Q: The target is a DUF3850 domain-containing protein from Providencia: MAKHLLKIKPEYFEKILRKEKRAEFRHNDRNFLCTDILILQEIKLTCGSRQGGEYTGREITCVITDVTKVNDVYAELAHLPEFVMLSFLVVERRL

The starting nanobody, numbered sequentially along its chain, is: EVQLVESGGGLVQAGGSLRLSCAASGSISRIVASRWYRQAPGKQRELVASIFFNGRTKYVDSVKGRFTISRDNAENTLYLQMNSLKPEDTAVYYCWDLLLSKDVDDYWGQGTQVTVSS

Folding the sequences together gives this model.
């Protein structure tokens, strides 16, 4: 079991809180596995967004229920950097 | 600290059934997910089934339709109902719980032997 800290913008953070959004679309840049933990850390972009953003202090803890690799579904996209759809359940919120 | 204790293993004829139990005791916080794994002699431990805190389940293809994972949340007991058993199901079966408290920790049982004779 691994923990993954991921940044998320406020608008998507709110959609998860409202139970409208139940998955994350991410680069497959690490070994995401079912039952791994996602800690989604809300980050607010500031003026001059190239400099990054500022953490709001809010977090959502999720458990991954499924990992769908885009290349397993659409093999014709194998020439592109691989993305994954991370389906999850919200376990805890720190608002 | 959490302890997981499996029970219900044994010897059974092919085509038979067994029900495994895994009782959790100790300082049990929120159980986020639970799993059954199995390990046959000379093989790597493999996932059999998962159940999440909301009741969603997942199975490996080789046991779909034959095995059912469930949990009694009031008793903190995980079950595996195994039907239509085959000799290839012979293994030591382990339960696994993922708990969330101040941090995320996982716990393993000691295992229970299941032997399916032809």
């Amino acid at each position: 079991m691994a923990k993954h800290l991921l940044k998320i913008k406020p608008e998507y953070f709110e959609k998860i809180l409202r139970k409208e959004k139940r998955a994350e679309f991410r680069h497959n840049d690490r070994n995401f596995l079912c039952t791994d933990i996602l800690i989604l850390q809300e980050i607010k972009l500031t003026c001059g967004s190239r400099q990054g953003g500022e953490y709001t202090g809010r977090e959502i803890t999720c458990v991954i229920t499924d990992v769908t690799k885009v290349n397993d579904v659409y093999a014709e996209l194998a020439h592109l950097p691989e993305f994954v759809m991370l389906s999850f359940l919200v376990v805890e919120r720190r608002l | 600290e959490v302890q997981l204790v499996e029970s219900g293993g044994g010897l059974v004829q092919a085509g038979g059934s067994l029900r495994l139990s895994c009782a959790a005791s100790g300082s049990i916080s929120r159980i986020v997910a639970s799993r059954w794994y199995r390990q046959a002699p000379g093989k790597q431990r493999e996932l059999v089934a998962s159940i999440f805190f909301n009741g969603r389940t997942k199975y490996v293809d080789s046991v779909k339709g034959r095995f059912t994972i469930s949990r009694d949340n009031a008793e903190n007991t995980l079950y595996l109902q195994m039907n239509s058993l085959k000799p290839e199901d012979t293994a030591v079966y382990y339960c696994w719980d993922l708990l969330l408290s101040k941090d995320v920790d996982d716990y393993w049982g000691q295992g229970t032997q299941v032997t399916v004779s032809s």

A: All structures and binding effects here are inferred by computation, not observed.

Q: The first step is S29R, in CDR1, where Ser29 has no steady target contact. How would this edit fare against the starting design?

A: Likely better, so it becomes the running best. Arg29 forms a salt bridge with target Glu92, probably because its long, positive side chain reaches an acid that serine cannot. Binder Val104 also gains a backbone hydrogen bond to target Lys3, though some packing on target Leu89 and Val91 is lost.

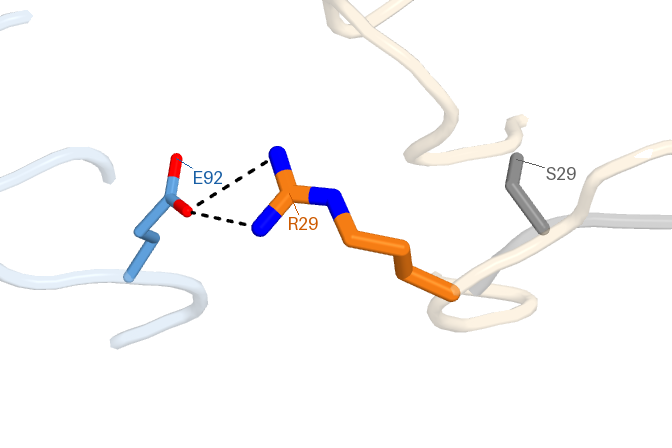
S29R beside target Glu92, with the old side chain gray, the new one orange and target residues blue. Throughout, dashed lines are the polar contacts of just the one model drawn; the discussion ignores those that don't recur across predictions.

Q: Next come R35K and F53S. Arg35 hydrogen-bonds to and rests against target Thr35, while Phe53, in CDR2, lies on target Leu89. Do they help, hurt or make no difference?

A: They are predicted to hurt badly, and no reliable binding pose emerges. Lysine offers fewer hydrogen-bonding options than arginine, and serine gives up a hydrophobic ring. Either could be responsible.

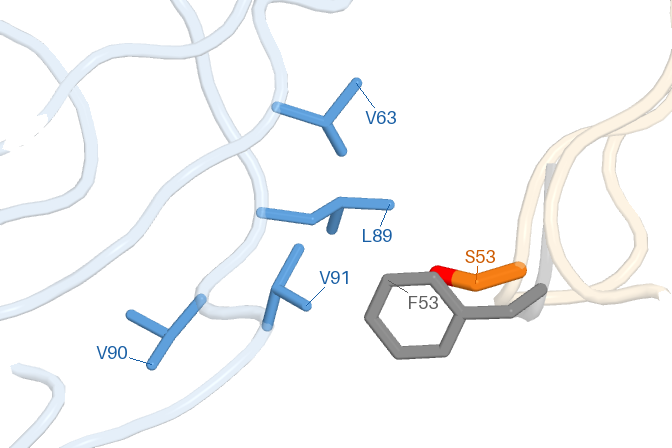
F53S laid onto the earlier design's pose, near target Val63, Leu89, Val90 and Val91.

Q: Ala33, in CDR1, grazes target Thr35, and Phe53 contacts target Leu89. Is the version with A33H and F53W a better binder than the running best?

A: No, it's predicted to be far poorer. His33 still only grazes Thr35, and Trp53 touches target Thr65 as well as Leu89. Despite new contacts elsewhere, binder Arg35 and Phe52 stop packing against target Thr35, and Phe52 also loses target Val63. The added bulk may displace these neighbors.

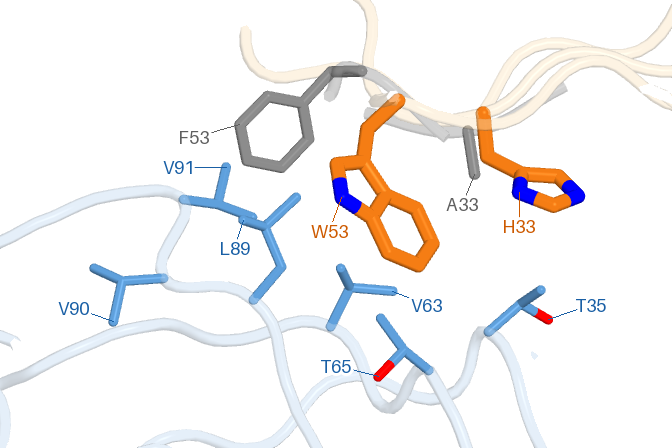
F53W and A33H near target Thr35, Val63, Thr65 and Leu89.

Q: Val104, in CDR3, touches target Ile37 and bonds through its backbone to target Lys3. Were the binder to carry V104L, how would it fare?

A: Likely on par with the running best, which stays. Leu104 keeps both contacts, so the extra carbon apparently adds little.

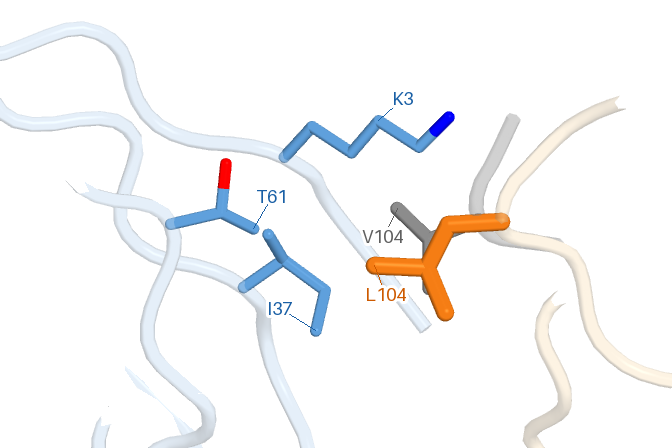
V104L near target Lys3, Ile37 and Thr61.

Q: Rate L98A, also in CDR3, where Leu98 nestles against target Met1 and Ile37.

A: It hurts greatly in the prediction, leaving no convincing pose. This is a lone edit, so position 98 evidently matters. Alanine is probably too short to fill the space against those hydrophobic side chains.

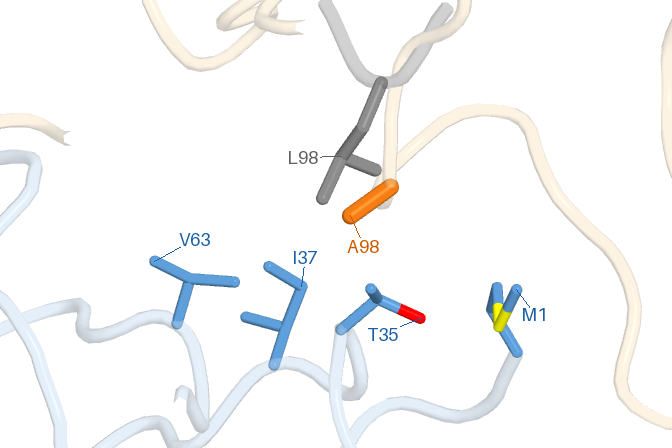
L98A near target Met1, Thr35, Ile37 and Val63.

Q: This step combines R30K, V104I and D105T. Arg30 hydrogen-bonds to the backbone of target Val91, Val104 contacts target Lys3 and Ile37, and Asp105 brushes target Met1. Does this version bind better?

A: Yes, it's predicted to be the better binder, and all three edits carry forward. Lys30 gives up the hydrogen bond and only skims Val91, while Ile104 and Thr105 keep their predecessors' contacts. Binder Lys58 gains a salt bridge with target Asp66, and binder Leu100 leaves target Glu92. The bridge may contribute, but no single edit can be credited.

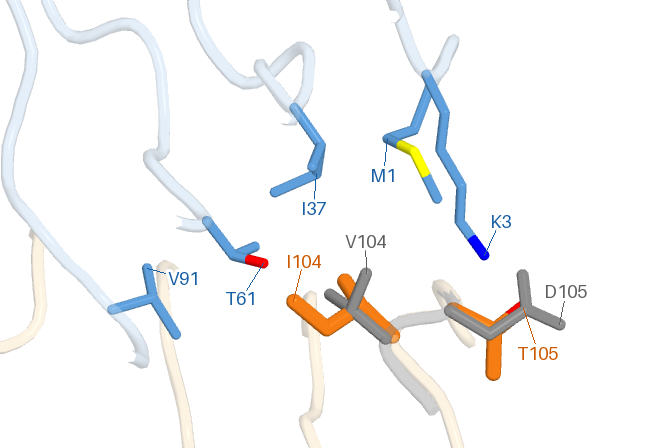
V104I and D105T near target Met1, Lys3 and Ile37.

Q: Neither Leu99 nor Ser101, in CDR3, touches the target consistently. How would a binder with L99I and S101N compare with the running best?

A: Likely better, and both edits are kept. Neither new residue makes a steady contact, but binder Leu100, between them, settles back against target Glu92. The loop may be better positioned, though the contacts alone don't establish why.

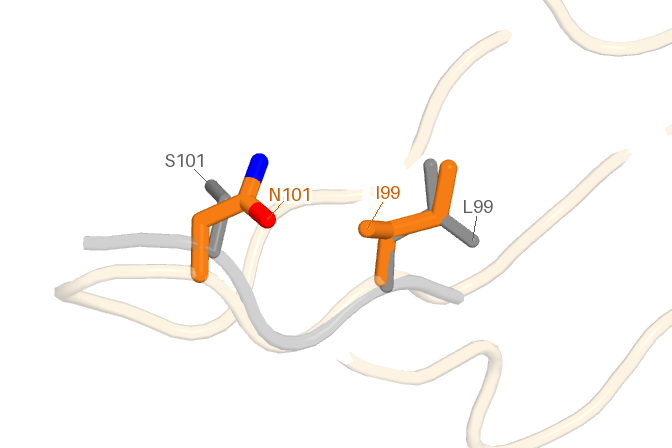
L99I and S101N, with no target residue close enough to be drawn.

Q: Rate F52Q with L100H. Phe52, in CDR2, spans target Cys34, Thr35, Val63, Thr65 and Leu89, and Leu100 leans on target Glu92.

A: The pair is expected to hurt severely, and the binder finds no dependable pose. Both edits make a hydrophobic side chain polar. Losing the ring's broad contact is a plausible cause, but His100 may share the blame.

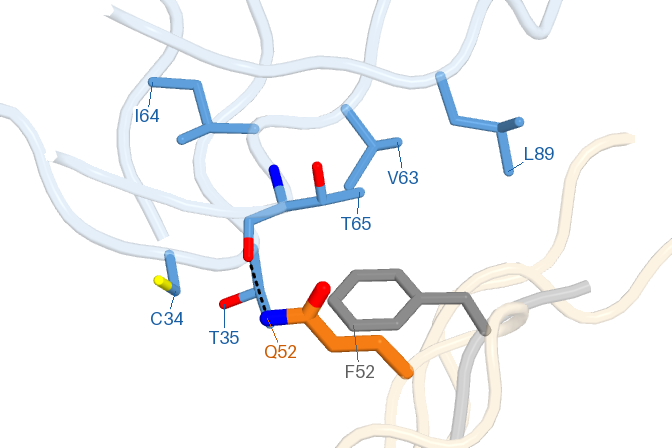
F52Q near target Cys34, Thr35, Val63, Thr65 and Leu89.

Q: F52S changes that same ring, together with D106M, where Asp106 just reaches target Met1. Is this a better binder than the running best?

A: No, it's modelled as much poorer. Ser52 retains only a faint contact with target Thr65. Binder Lys58 loses its hydrogen bond to that residue's backbone, and binder Trp96 comes off target Thr35. Met106 packs against Met1 and binder Arg35 gains a salt bridge with target Asp36, but such gains seem unable to replace the ring.

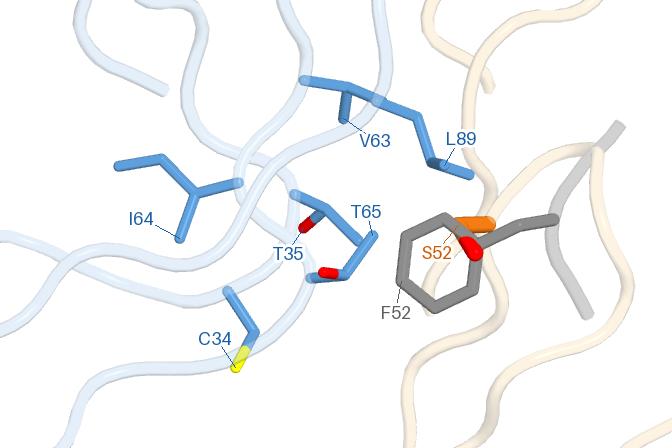
F52S near target Cys34, Thr35, Val63, Thr65 and Leu89.

Q: Arg35 hydrogen-bonds to target Thr35 and the backbone of target Cys34. Lys58, in CDR2, bonds to the backbone of target Thr65 and pairs with target Asp66. How would R35L with K58Q fare?

A: Likely far worse, with no trustworthy pose. Leucine's side chain cannot hydrogen-bond, and glutamine has no charge to offer Asp66. Two polar anchors probably go at once, so their separate costs are unknown.

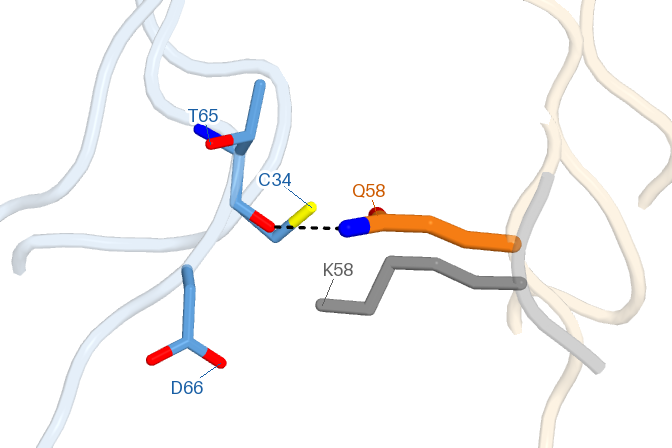
K58Q near target Cys34, Thr65 and Asp66.

Q: Rate A33L with T105P. Ala33 lightly touches target Thr35, as Thr105 does target Met1.

A: They hurt heavily, by prediction, and no clear pose remains. A light contact need not mean spare room: leucine may crowd the interface at 33, or proline may distort the CDR3 backbone.

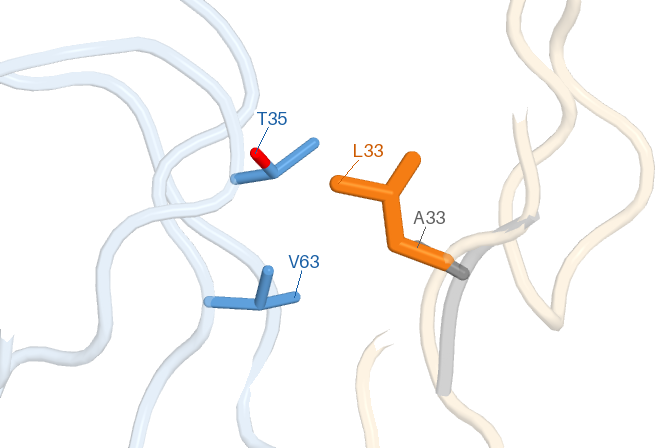
A33L laid onto the earlier design's pose, near target Thr35 and Val63.

Q: Arg29 pairs with target Glu92, while Ala33 and Asp106 graze target Thr35 and Met1, respectively. Do R29K, A33Y and D106N make a better binder?

A: No, a much poorer one is predicted. Lys29 keeps the salt bridge, Tyr33 presses on Thr35, and Asn106 has no steady contact. Binder Arg35 loses its bond to target Cys34, binder Phe52 leaves Thr35, and binder Lys58 loses its bridge to target Asp66. As with histidine and leucine, crowding at 33 is plausible, though never isolated.

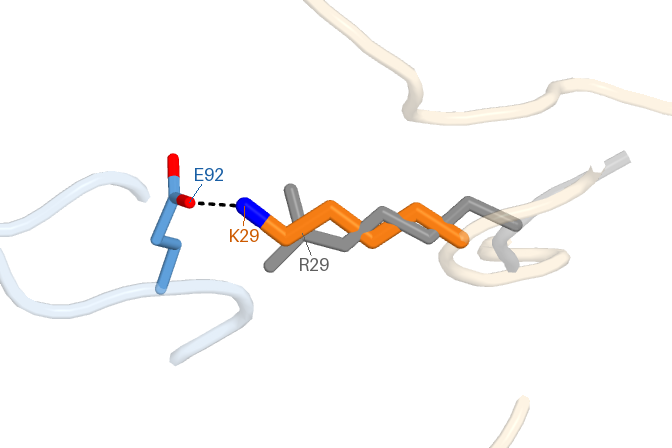
R29K beside target Glu92.

Q: Phe53 rests on target Leu89, Leu100 on target Glu92, and Ile104 on target Lys3 and Ile37. Were the binder to carry F53A, L100M and I104L, how would it fare?

A: Likely far worse than the running best. Ala53 hardly reaches Leu89, while Met100 touches target Val91 as well as Glu92. Leu104 keeps Ile37 but loses Lys3, including the backbone hydrogen bond. Leucine at 104 is tolerated in an earlier step, so the missing ring at 53 is a reasonable, unproven suspect.

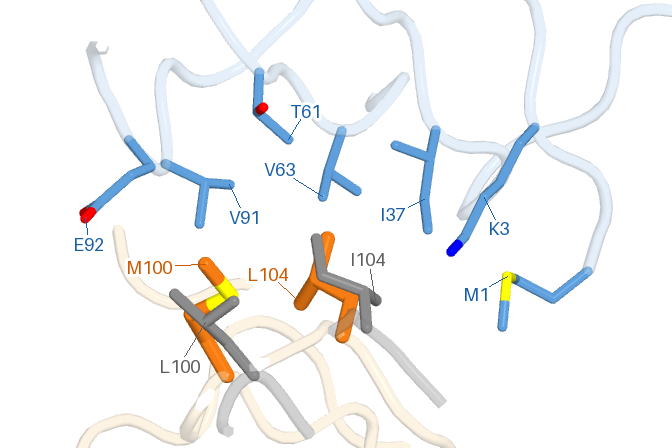
I104L and L100M near target Lys3, Ile37, Val91 and Glu92.

Q: Rate F53W with I104V, starting from those same contacts of Phe53 and Ile104.

A: They are predicted to hurt. Trp53 only brushes target Leu89, Val90 and Val91, and binder Phe52 loses Leu89. Val104 keeps the backbone bond and Ile37, but no longer packs against Lys3. The larger ring may fit poorly beside Phe52.

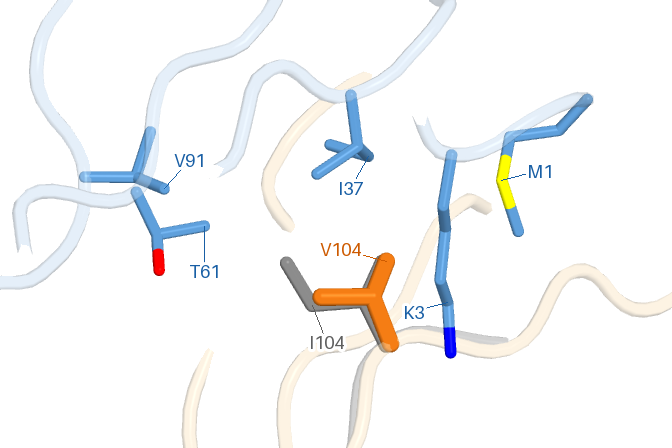
I104V near target Lys3, Ile37 and Thr61.

Q: Take I104V alone, where Ile104 touches target Lys3 and Ile37. Is that version better than the running best?

A: No, they're predicted to be on par, and Ile104 stays. Val104 again keeps the backbone bond and Ile37, and binder Lys30 gains a hydrogen bond to the backbone of target Val91. Valine seems sufficient, which points to F53W as the cause of the previous step's loss.

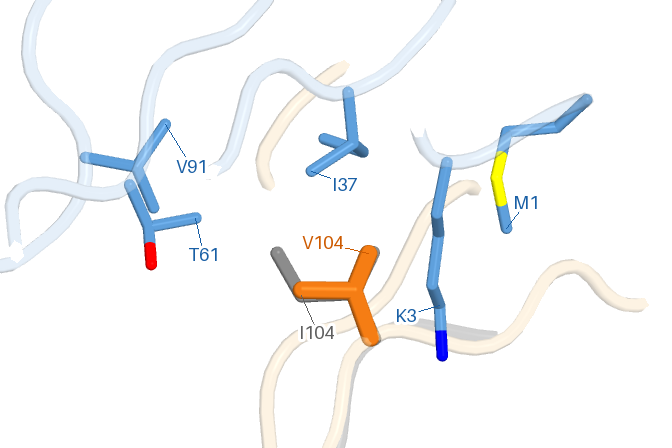
I104V on its own, near target Lys3, Ile37 and Thr61.

Q: Phe52 covers the patch around target Val63 and Thr65, and Leu100 meets target Glu92. How would F52K with L100T fare?

A: Likely far worse, without a credible pose. Lysine puts a charge on an uncharged patch, and threonine shortens the side chain at 100. Every replacement of Phe52 accompanies a large predicted loss, though always alongside another edit.

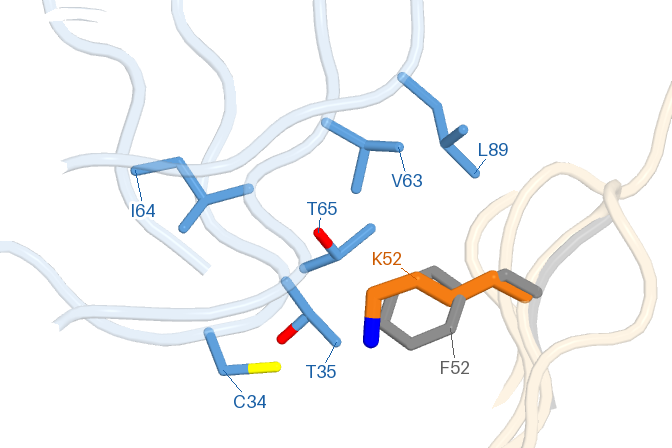
F52K laid onto the earlier design's pose, near target Cys34, Thr35, Val63, Thr65 and Leu89.

Q: Which design is best overall?

A: The one carrying S29R, R30K, L99I, S101N, V104I and D105T. It is predicted to bind far better than the start, with a confidently modelled interface.

Its sequence is: EVQLVESGGGLVQAGGSLRLSCAASGSIRKIVASRWYRQAPGKQRELVASIFFNGRTKYVDSVKGRFTISRDNAENTLYLQMNSLKPEDTAVYYCWDLILNKDITDYWGQGTQVTVSS

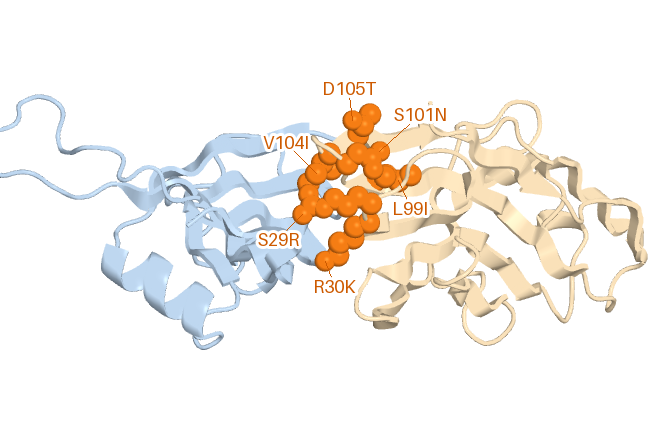
The final complex, with the target pale blue, the binder pale orange and the changed side chains as orange spheres.

Q: What does this target want from a binder?

A: The predictions favor hydrophobic cover for its exposed strands: binder Phe52 across target Thr35, Val63, Thr65 and Leu89, Phe53 on Leu89, Val32 on Val63 and Val91, Trp96 on Thr35, and Leu98 against Met1. At binder position 104, valine, leucine or isoleucine can meet target Ile37, ideally with a backbone bond to target Lys3.

Around that core, they favor matched charges: binder Arg29 with target Glu92, binder Lys58 with target Asp66, and binder Asp103 with target Lys3. Binder Arg35 adds hydrogen bonds to target Cys34 and Thr35.

They argue against shrinking binder Leu98 or swapping Phe53 for tryptophan. On evidence from combined edits only, they also disfavor polar residues at 52, small ones at 53, bulk at 33, and replacing Arg35 or Lys58.